The target was a bacterial Peptidase MA-like domain-containing protein, possibly a single domain of it.

Target sequence: MEKKYLQFKISKNIDINLFFEYIKQSKNNKETLSKFIDKDNFYIDREQVFYFVNRVYERDSDNIEKNIKKVEDSWNLKQDFFDKEIIRLFKSDAYPQGNINAYPSIWPIYGRSFDKSLITFPYKNGVNEAVFVLSHEILHIIFYDYIFLKYKFSSEKMSSKKVWDFSEVINVIIQNQKEWRKNYILEAKPYFEHQALYNKLLKLWNKNPDIDFLIKNCLF

Starting minibinder sequence: MEVFEFRLNANGKRWILRLFIEFGEDNKTPDVTPELEQVDDDDDDDEEALEIVKEFIEFILQAL

A model of the two together, with the target as the first chain:
Amino acid sequence: MEKKYLQFKISKNIDINLFFEYIKQSKNNKETLSKFIDKDNFYIDREQVFYFVNRVYERDSDNIEKNIKKVEDSWNLKQDFFDKEIIRLFKSDAYPQGNINAYPSIWPIYGRSFDKSLITFPYKNGVNEAVFVLSHEILHIIFYDYIFLKYKFSSEKMSSKKVWDFSEVINVIIQNQKEWRKNYILEAKPYFEHQALYNKLLKLWNKNPDIDFLIKNCLF
Amino acid sequence: MEVFEFRLNANGKRWILRLFIEFGEDNKTPDVTPELEQVDDDDDDDEEALEIVKEFIEFILQAL
């Protein structure tokens, strides 16, 4: 049974929105644009960004189309491995329930919105990196569905920093497994602020490589 | 040659950034000339605000 839960699309409007979401959120990112955001005085004219994005898409349309095709083809080649791993890790057919949309972006950032089921990837970055990040973001969606359905976490608990931190770190553990590195060729790294949590969860994983074991020890 | 104007607020200072871009042929880095104007002029070298504006410029240029 083929399960097509990931669709690849091109949208300039999504890309414009990504710019503005990134600008708003970067105030907490030491390596990015966090210092110039003033929420009350954010003057960047949306129409100017729109014209800029349009012009870049006009010039780069062939490269954008070639990149999204390469990323889609690479994902399709790896999807059987990904799907088998989801069954093994979550002990069921824990496929995403709705369609997830993946968009190339002219910006050098990987964006996501779980509420809108969308993921973006820079078209200028490597194909392997884009596919790796897609697997990372889809793992998040599957994990949140899993803990909601199996453990009946409340909306408040689901939105907590603790669950977010756990979700990020469990992805690092999953994506650094030998077969994952072999298939995706890349290594995941925890965020700087997650190093202590990563060390704790990795020790538990080495004792018992079972996601439910980690959830029961750390989220309860 | 195309001109893009971005109005920015950085550390309480208002800026106008103009990018003069000569889009060229495929796979060629465009020719870009930035012009930066501080609107709330005068009393300061706000080095932090300028650094923030420079980071924004670098971010935009990466899309080209």

All structures and changes in binding described here were computed predictions, and none was confirmed by measurement.

## Variant 1: F6I and F59M

F6I with F59M was predicted to reduce affinity, so the starting design remained the baseline. Phe6, on the binder's first strand, had packed against the target's Val49 and Phe52. Phe59, on its helix, had sat among the target's Phe19, Tyr22, Leu33, Trp107, Pro108 and Ile109. The variant could not be placed reliably on the target. Both new side chains were hydrophobic, which suggested that ring size or shape mattered at one or both sites.

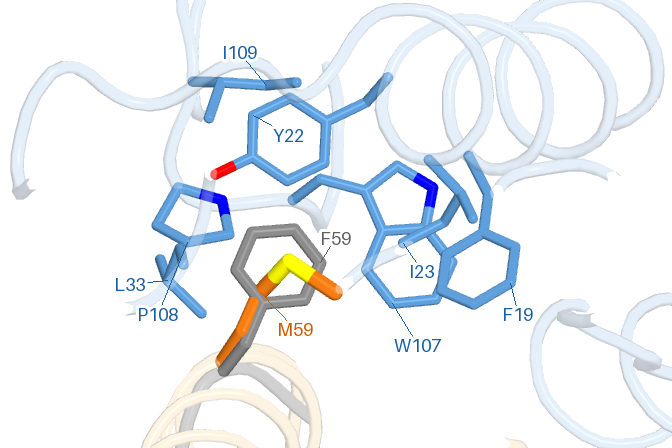
F59M among target residues including Phe19, Tyr22 and Trp107, with the old side chain gray, the new one orange and the target's residues blue. Here and below, any dashes link polar atoms that lie close in one sampled model; some don't hold up in repeat predictions, and the text doesn't count them.

## Variant 2: I52Y and F59W

With I52Y and F59W, both on the helix, the binder's modelled hold was weaker, and neither was kept. Tyr52 lay against the target's Phe36, as isoleucine had. Trp59 also reached Phe36 but gave up the target's Phe19 and Ile109, and the binder's Ala63 lost its backbone hydrogen bond to the target's Lys124. The larger indole may have fitted the pocket poorly, though its effect could not be separated from the tyrosine's.

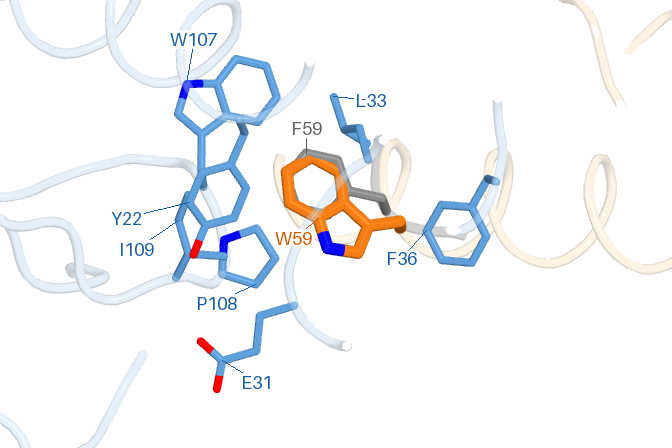
F59W with target residues including Tyr22, Leu33, Phe36 and Trp107.

## Variant 3: E51R and F56V

After E51R and F56V, the binder showed a predicted gain in affinity, and this variant became the baseline. On the helix, Glu51 had made no lasting contact, whereas Arg51 hydrogen-bonded to the target's Thr32, against which the binder's Glu48 now also packed. Phe56 had touched the target's Phe19, Leu33 and Ile44, while the smaller Val56 met the target's Phe42 instead. The new hydrogen bond, a better-seated helix, or both could have accounted for the gain.

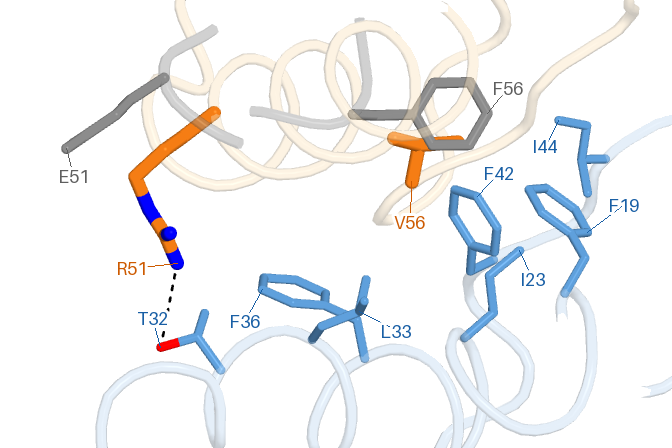
F56V and E51R with target residues including Thr32, Leu33, Phe42 and Ile44.

## Variant 4: A10I and F23N

A10I with F23N was computed to be strongly affinity-reducing and was dropped. On the first strand, Ile10 simply kept alanine's contact with the target's Phe42. The binder's loop residue Phe23 had rested against the target's Arg55 and Arg59, but Asn23 only grazed Arg55. The backbone hydrogen bond from the binder's Glu5 to the target's Gln48 also disappeared. Aromatic faces pair well with arginine, so losing the ring was a plausible cause, although crowding by Ile10 remained possible.

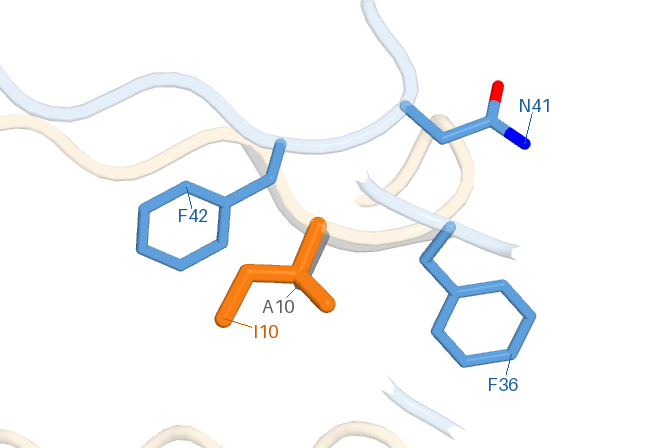
A10I beside the target's Phe36, Asn41 and Phe42.

## Variant 5: F6Q and L64N

In the F6Q and L64N variant, the predicted hold on the target was far weaker, and the baseline stood. The binder's Phe6 had nestled among the target's Ile44, Gln48, Val49 and Phe52. Its terminal Leu64 had also touched Phe52, while making backbone hydrogen bonds to the target's Arg59 and Lys124. No trustworthy bound arrangement emerged. Polar amides were probably poor substitutes against this largely hydrophobic surface, since burying them costs hydrogen bonds to water.

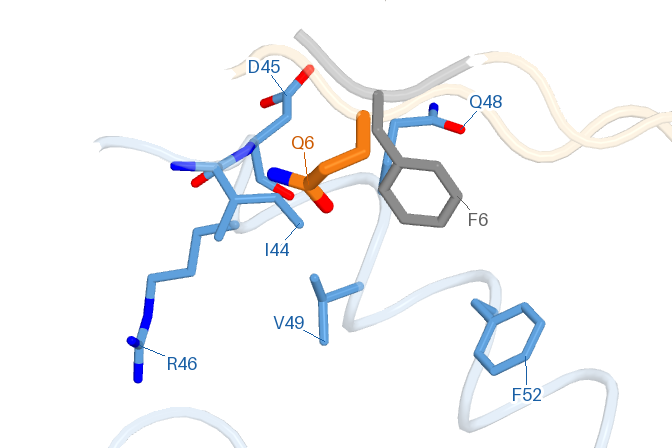
F6Q laid onto the baseline's pose, with target residues including Ile44, Gln48, Val49 and Phe52.

## Variant 6: N11Q and V56Y

N11Q and V56Y brought a large loss in computed affinity and were not retained. The binder's loop residue Asn11 had touched the target's Phe36 and formed a main-chain hydrogen bond with the target's Asn41, and Gln11 kept only the first of these. Tyr56 exchanged valine's contact with the target's Phe42 for its Ile23 and Leu33, and the binder's Glu48 stopped packing against the target's Thr32. Together with variant 3, this suggested that position 56 suited a small side chain, though neither variant changed it alone.

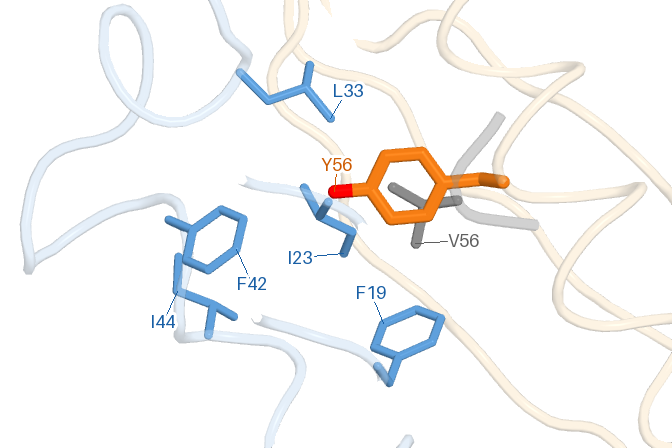
V56Y among the target's Phe19, Ile23, Leu33, Phe42 and Ile44.

## Variant 7: E2I and F23H

The prediction for E2I with F23H was a sharp reduction in affinity, leaving the baseline in place. Near the start of the strand, Ile2 still touched the target's Arg55 but could not form glutamate's salt bridge. His23 found no stable partner, where phenylalanine had covered the target's Arg55 and Arg59. Both replacements removed interactions with the same basic patch, and either could have been costly.

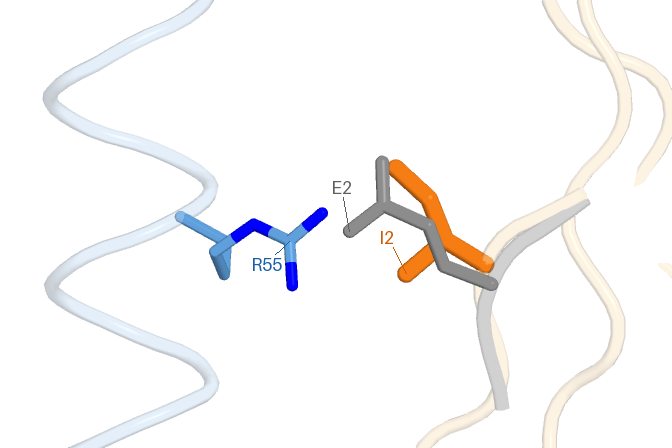
E2I beside the target's Arg55.

## Variant 8: F6Y and F23E

With F6Y and F23E, the binder's expected hold was much weaker, and the pair was discarded. The modelled complex was too uncertain to yield contacts. Tyrosine may have pushed a hydroxyl into the site that the binder's Phe6 had filled beside the target's Val49 and Phe52. Glu23 offered a charge complementary to the target's Arg55 and Arg59, but gave up the ring that had lain against them.

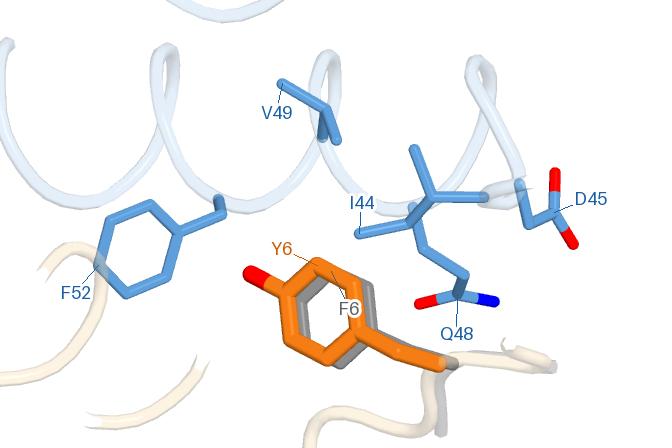
F6Y with the target's Ile44, Asp45, Gln48, Val49 and Phe52.

## Variant 9: F6T and N11I

After F6T and N11I, predicted affinity fell far below that of the baseline, which was retained. Again, no dependable binding geometry was found. Threonine was probably too short and polar to replace a ring spanning the target's Ile44 and Phe52. The branched Ile11 might also have disturbed the loop where asparagine's backbone had paired with the target's Asn41.

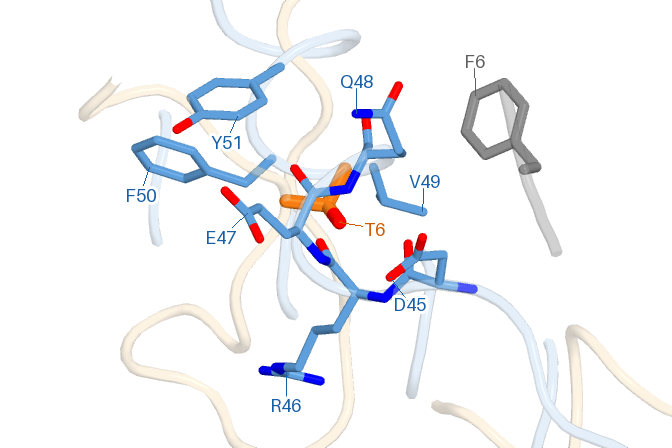
F6T laid onto the baseline's pose, with target residues including Asp45, Gln48 and Val49.

## Variant 10: F6Y and F59V

F6Y with F59V was modelled as strongly affinity-reducing and was not carried forward. The binder had no convincing placement on the target. Valine presumably could not fill the space that Phe59 had occupied among the target's Phe19, Tyr22, Trp107, Pro108 and Ile109. Tyr6 had now appeared in two large predicted losses, suggesting that even an added hydroxyl was poorly tolerated there.

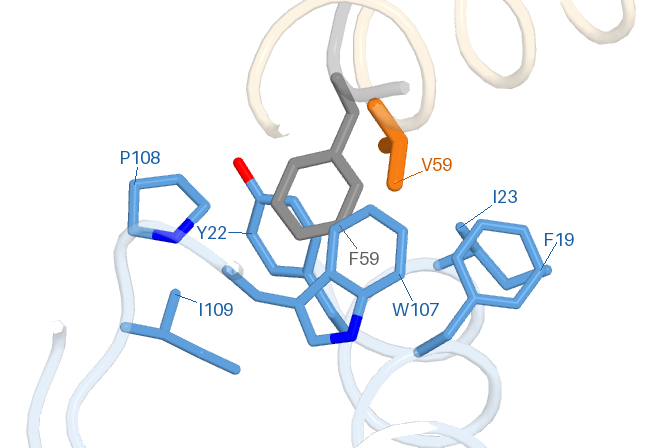
F59V among target residues including Phe19, Tyr22, Trp107 and Pro108.

## Variant 11: E48D and I60L

In the E48D and I60L variant, the computed hold was stronger, and both helix replacements entered the baseline. Glu48 had hydrogen-bonded to the target's Thr32 and touched its Phe36, but the shorter Asp48 made no consistent contact. Leu60 kept isoleucine's contacts with the target's Phe19 and Phe52 and added Trp107, while the binder's Ile21, on the second strand, also reached Phe52. Leucine branches farther from the backbone and favors helices, so a better fit in this aromatic cluster was a reasonable explanation, though Asp48 may have contributed.

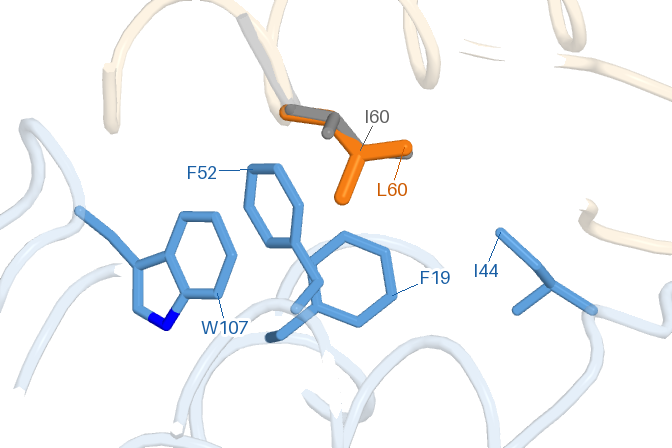
I60L among the target's Phe19, Ile44, Phe52 and Trp107.

## Variant 12: E2Y and F4Y

After E2Y and F4Y on the first strand, the binder showed a large predicted loss in affinity, and the baseline was kept. Tyr2 lay against the target's Arg55 without the salt bridge, echoing variant 7. Tyr4 retained phenylalanine's contacts with the target's Tyr51, Phe52 and Arg55, so the contacts revealed no cost for its hydroxyl. The missing charge pair was the visible suspect, but it was not tested alone.

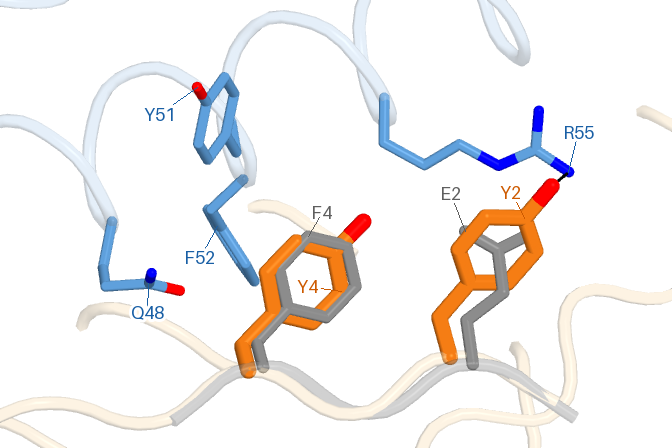
F4Y and E2Y with the target's Gln48, Tyr51, Phe52 and Arg55.

## Variant 13: L8I and E55N

L8I with E55N was predicted to be roughly affinity-neutral, and the baseline did not change. On the strand, Ile8 kept leucine's contact with the target's Ile44 and added Phe42, while the binder's Asn9 gained packing against the target's Tyr43. On the helix, Asn55 only brushed the target's Leu33, where Glu55 had lacked a regular partner. The added contacts were apparently worth little, or the two replacements offset each other.

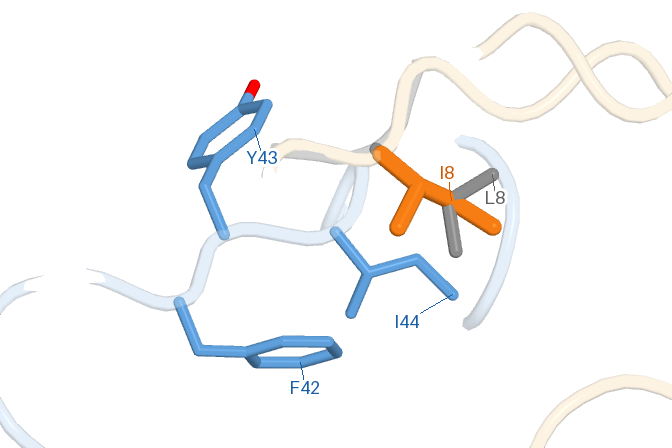
L8I beside the target's Phe42, Tyr43 and Ile44.

## Variant 14: L8I and I52Y

With L8I and I52Y, the binder's modelled hold was stronger, making this the new baseline. Ile8 again touched the target's Phe42 and Ile44. Tyr52 preserved isoleucine's packing against the target's Ile37 and Phe42 and added a hydrogen bond to the backbone of the target's Ile23. The binder's Asn11 also gained hydrogen bonds to the target's backbone at Phe36 and Asp38.

Since L8I had brought no predicted gain in variant 13, tyrosine was the likelier contributor, its ring supplying packing and its hydroxyl a polar anchor. In variant 2 it had made no such bond, perhaps because the binder then carried the bulkier Phe56 and Trp59.

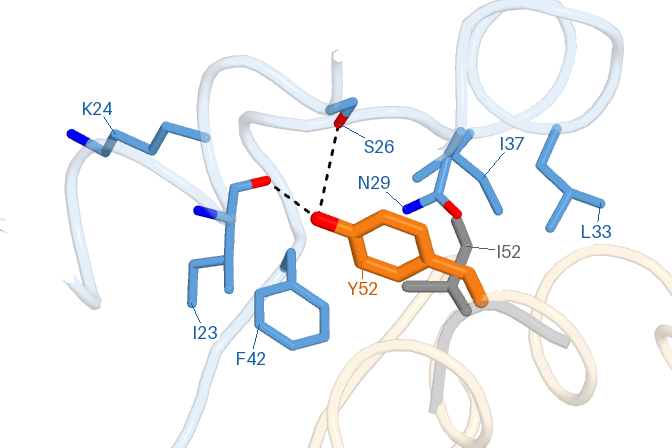
I52Y with target residues including Ile23, Leu33, Ile37 and Phe42.

## Variant 15: N9I and E55Q

After N9I and E55Q, expected affinity was about level with the baseline, and neither was adopted. On the strand, Ile9 kept the main-chain hydrogen bond with the target's Tyr43 and added packing against it. Gln55 settled against the target's Leu33, which glutamate had only skimmed. The binder's Asn11, however, lost its bond to the backbone of the target's Phe36, possibly cancelling these small additions.

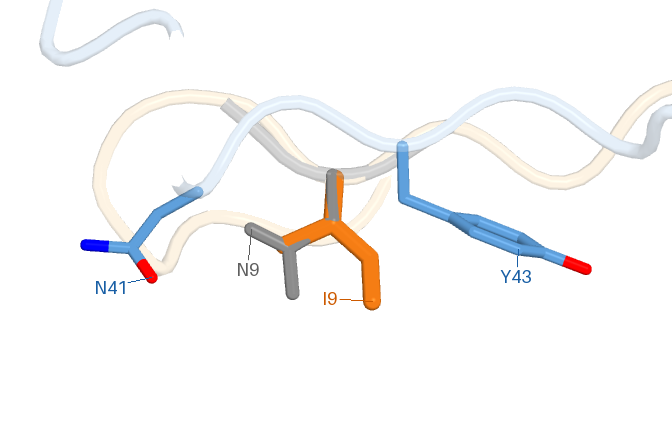
N9I beside the target's Asn41 and Tyr43.

## Variant 16: E5P and F23Y

E5P with F23Y was computed to reduce affinity and was set aside. Pro5 touched the target's Gln48 but lost the backbone hydrogen bond that Glu5 had made to it. Tyr23 kept phenylalanine's contacts with the target's Arg55 and Arg59. The binder's Ile8 came away from the target's Phe42, and the binder's Asn11 changed partners. Proline lacks an amide hydrogen and fits strands poorly, so it may have shifted this edge, although a cost from Tyr23 could not be excluded.

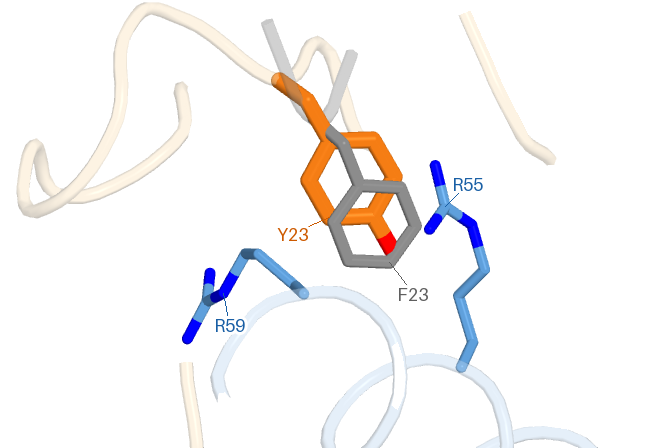
F23Y beside the target's Arg55 and Arg59.

## The resulting design

Variant 14 was the best overall, carrying L8I, E48D, E51R, I52Y, F56V and I60L. It was predicted to bind far better than the starting design, and its interface was modelled with confidence.

Final sequence: MEVFEFRINANGKRWILRLFIEFGEDNKTPDVTPELEQVDDDDDDDEDALRYVKEVIEFLLQAL

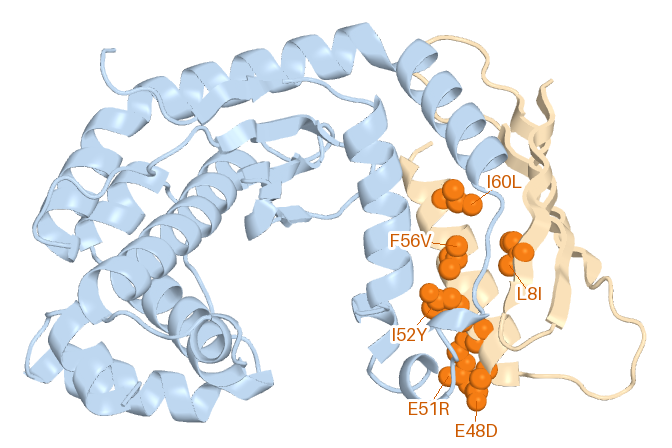
The whole final complex, with the target pale blue, the binder pale orange and the side chains that differ from the start as orange spheres.

## What this target wanted from a binder

Replacements always came in pairs, so preferences at single positions remained inferences. The predictions favored phenylalanine at binder position 6, against the target's Ile44, Val49 and Phe52, and at position 59, in the pocket lined by the target's Phe19, Tyr22 and Trp107. At the target's basic patch they favored the binder's Glu2 for its salt bridge to Arg55, Phe4 packed alongside, and Phe23 against Arg55 and Arg59.

On the binder's helix, the preferred combination was a small hydrophobic residue at 56, leucine at 60, and a tyrosine at 52 able to reach the target's backbone. Arg51 and Asp48 accompanied predicted gains and ended up against the target's Leu33 and Phe36, but their own contributions were unresolved. The favored strand made backbone hydrogen bonds from positions 5, 7 and 9 to the target's Gln48, Asp45 and Tyr43, with Asn11 securing the following loop. Binder positions 8, 9 and 55 appeared tolerant of the side chains tried.

The predictions argued against replacing the interface phenylalanines, even with other aromatics, and against removing the charge at position 2, altering Asn11, restoring bulk at 56 or putting proline at 5.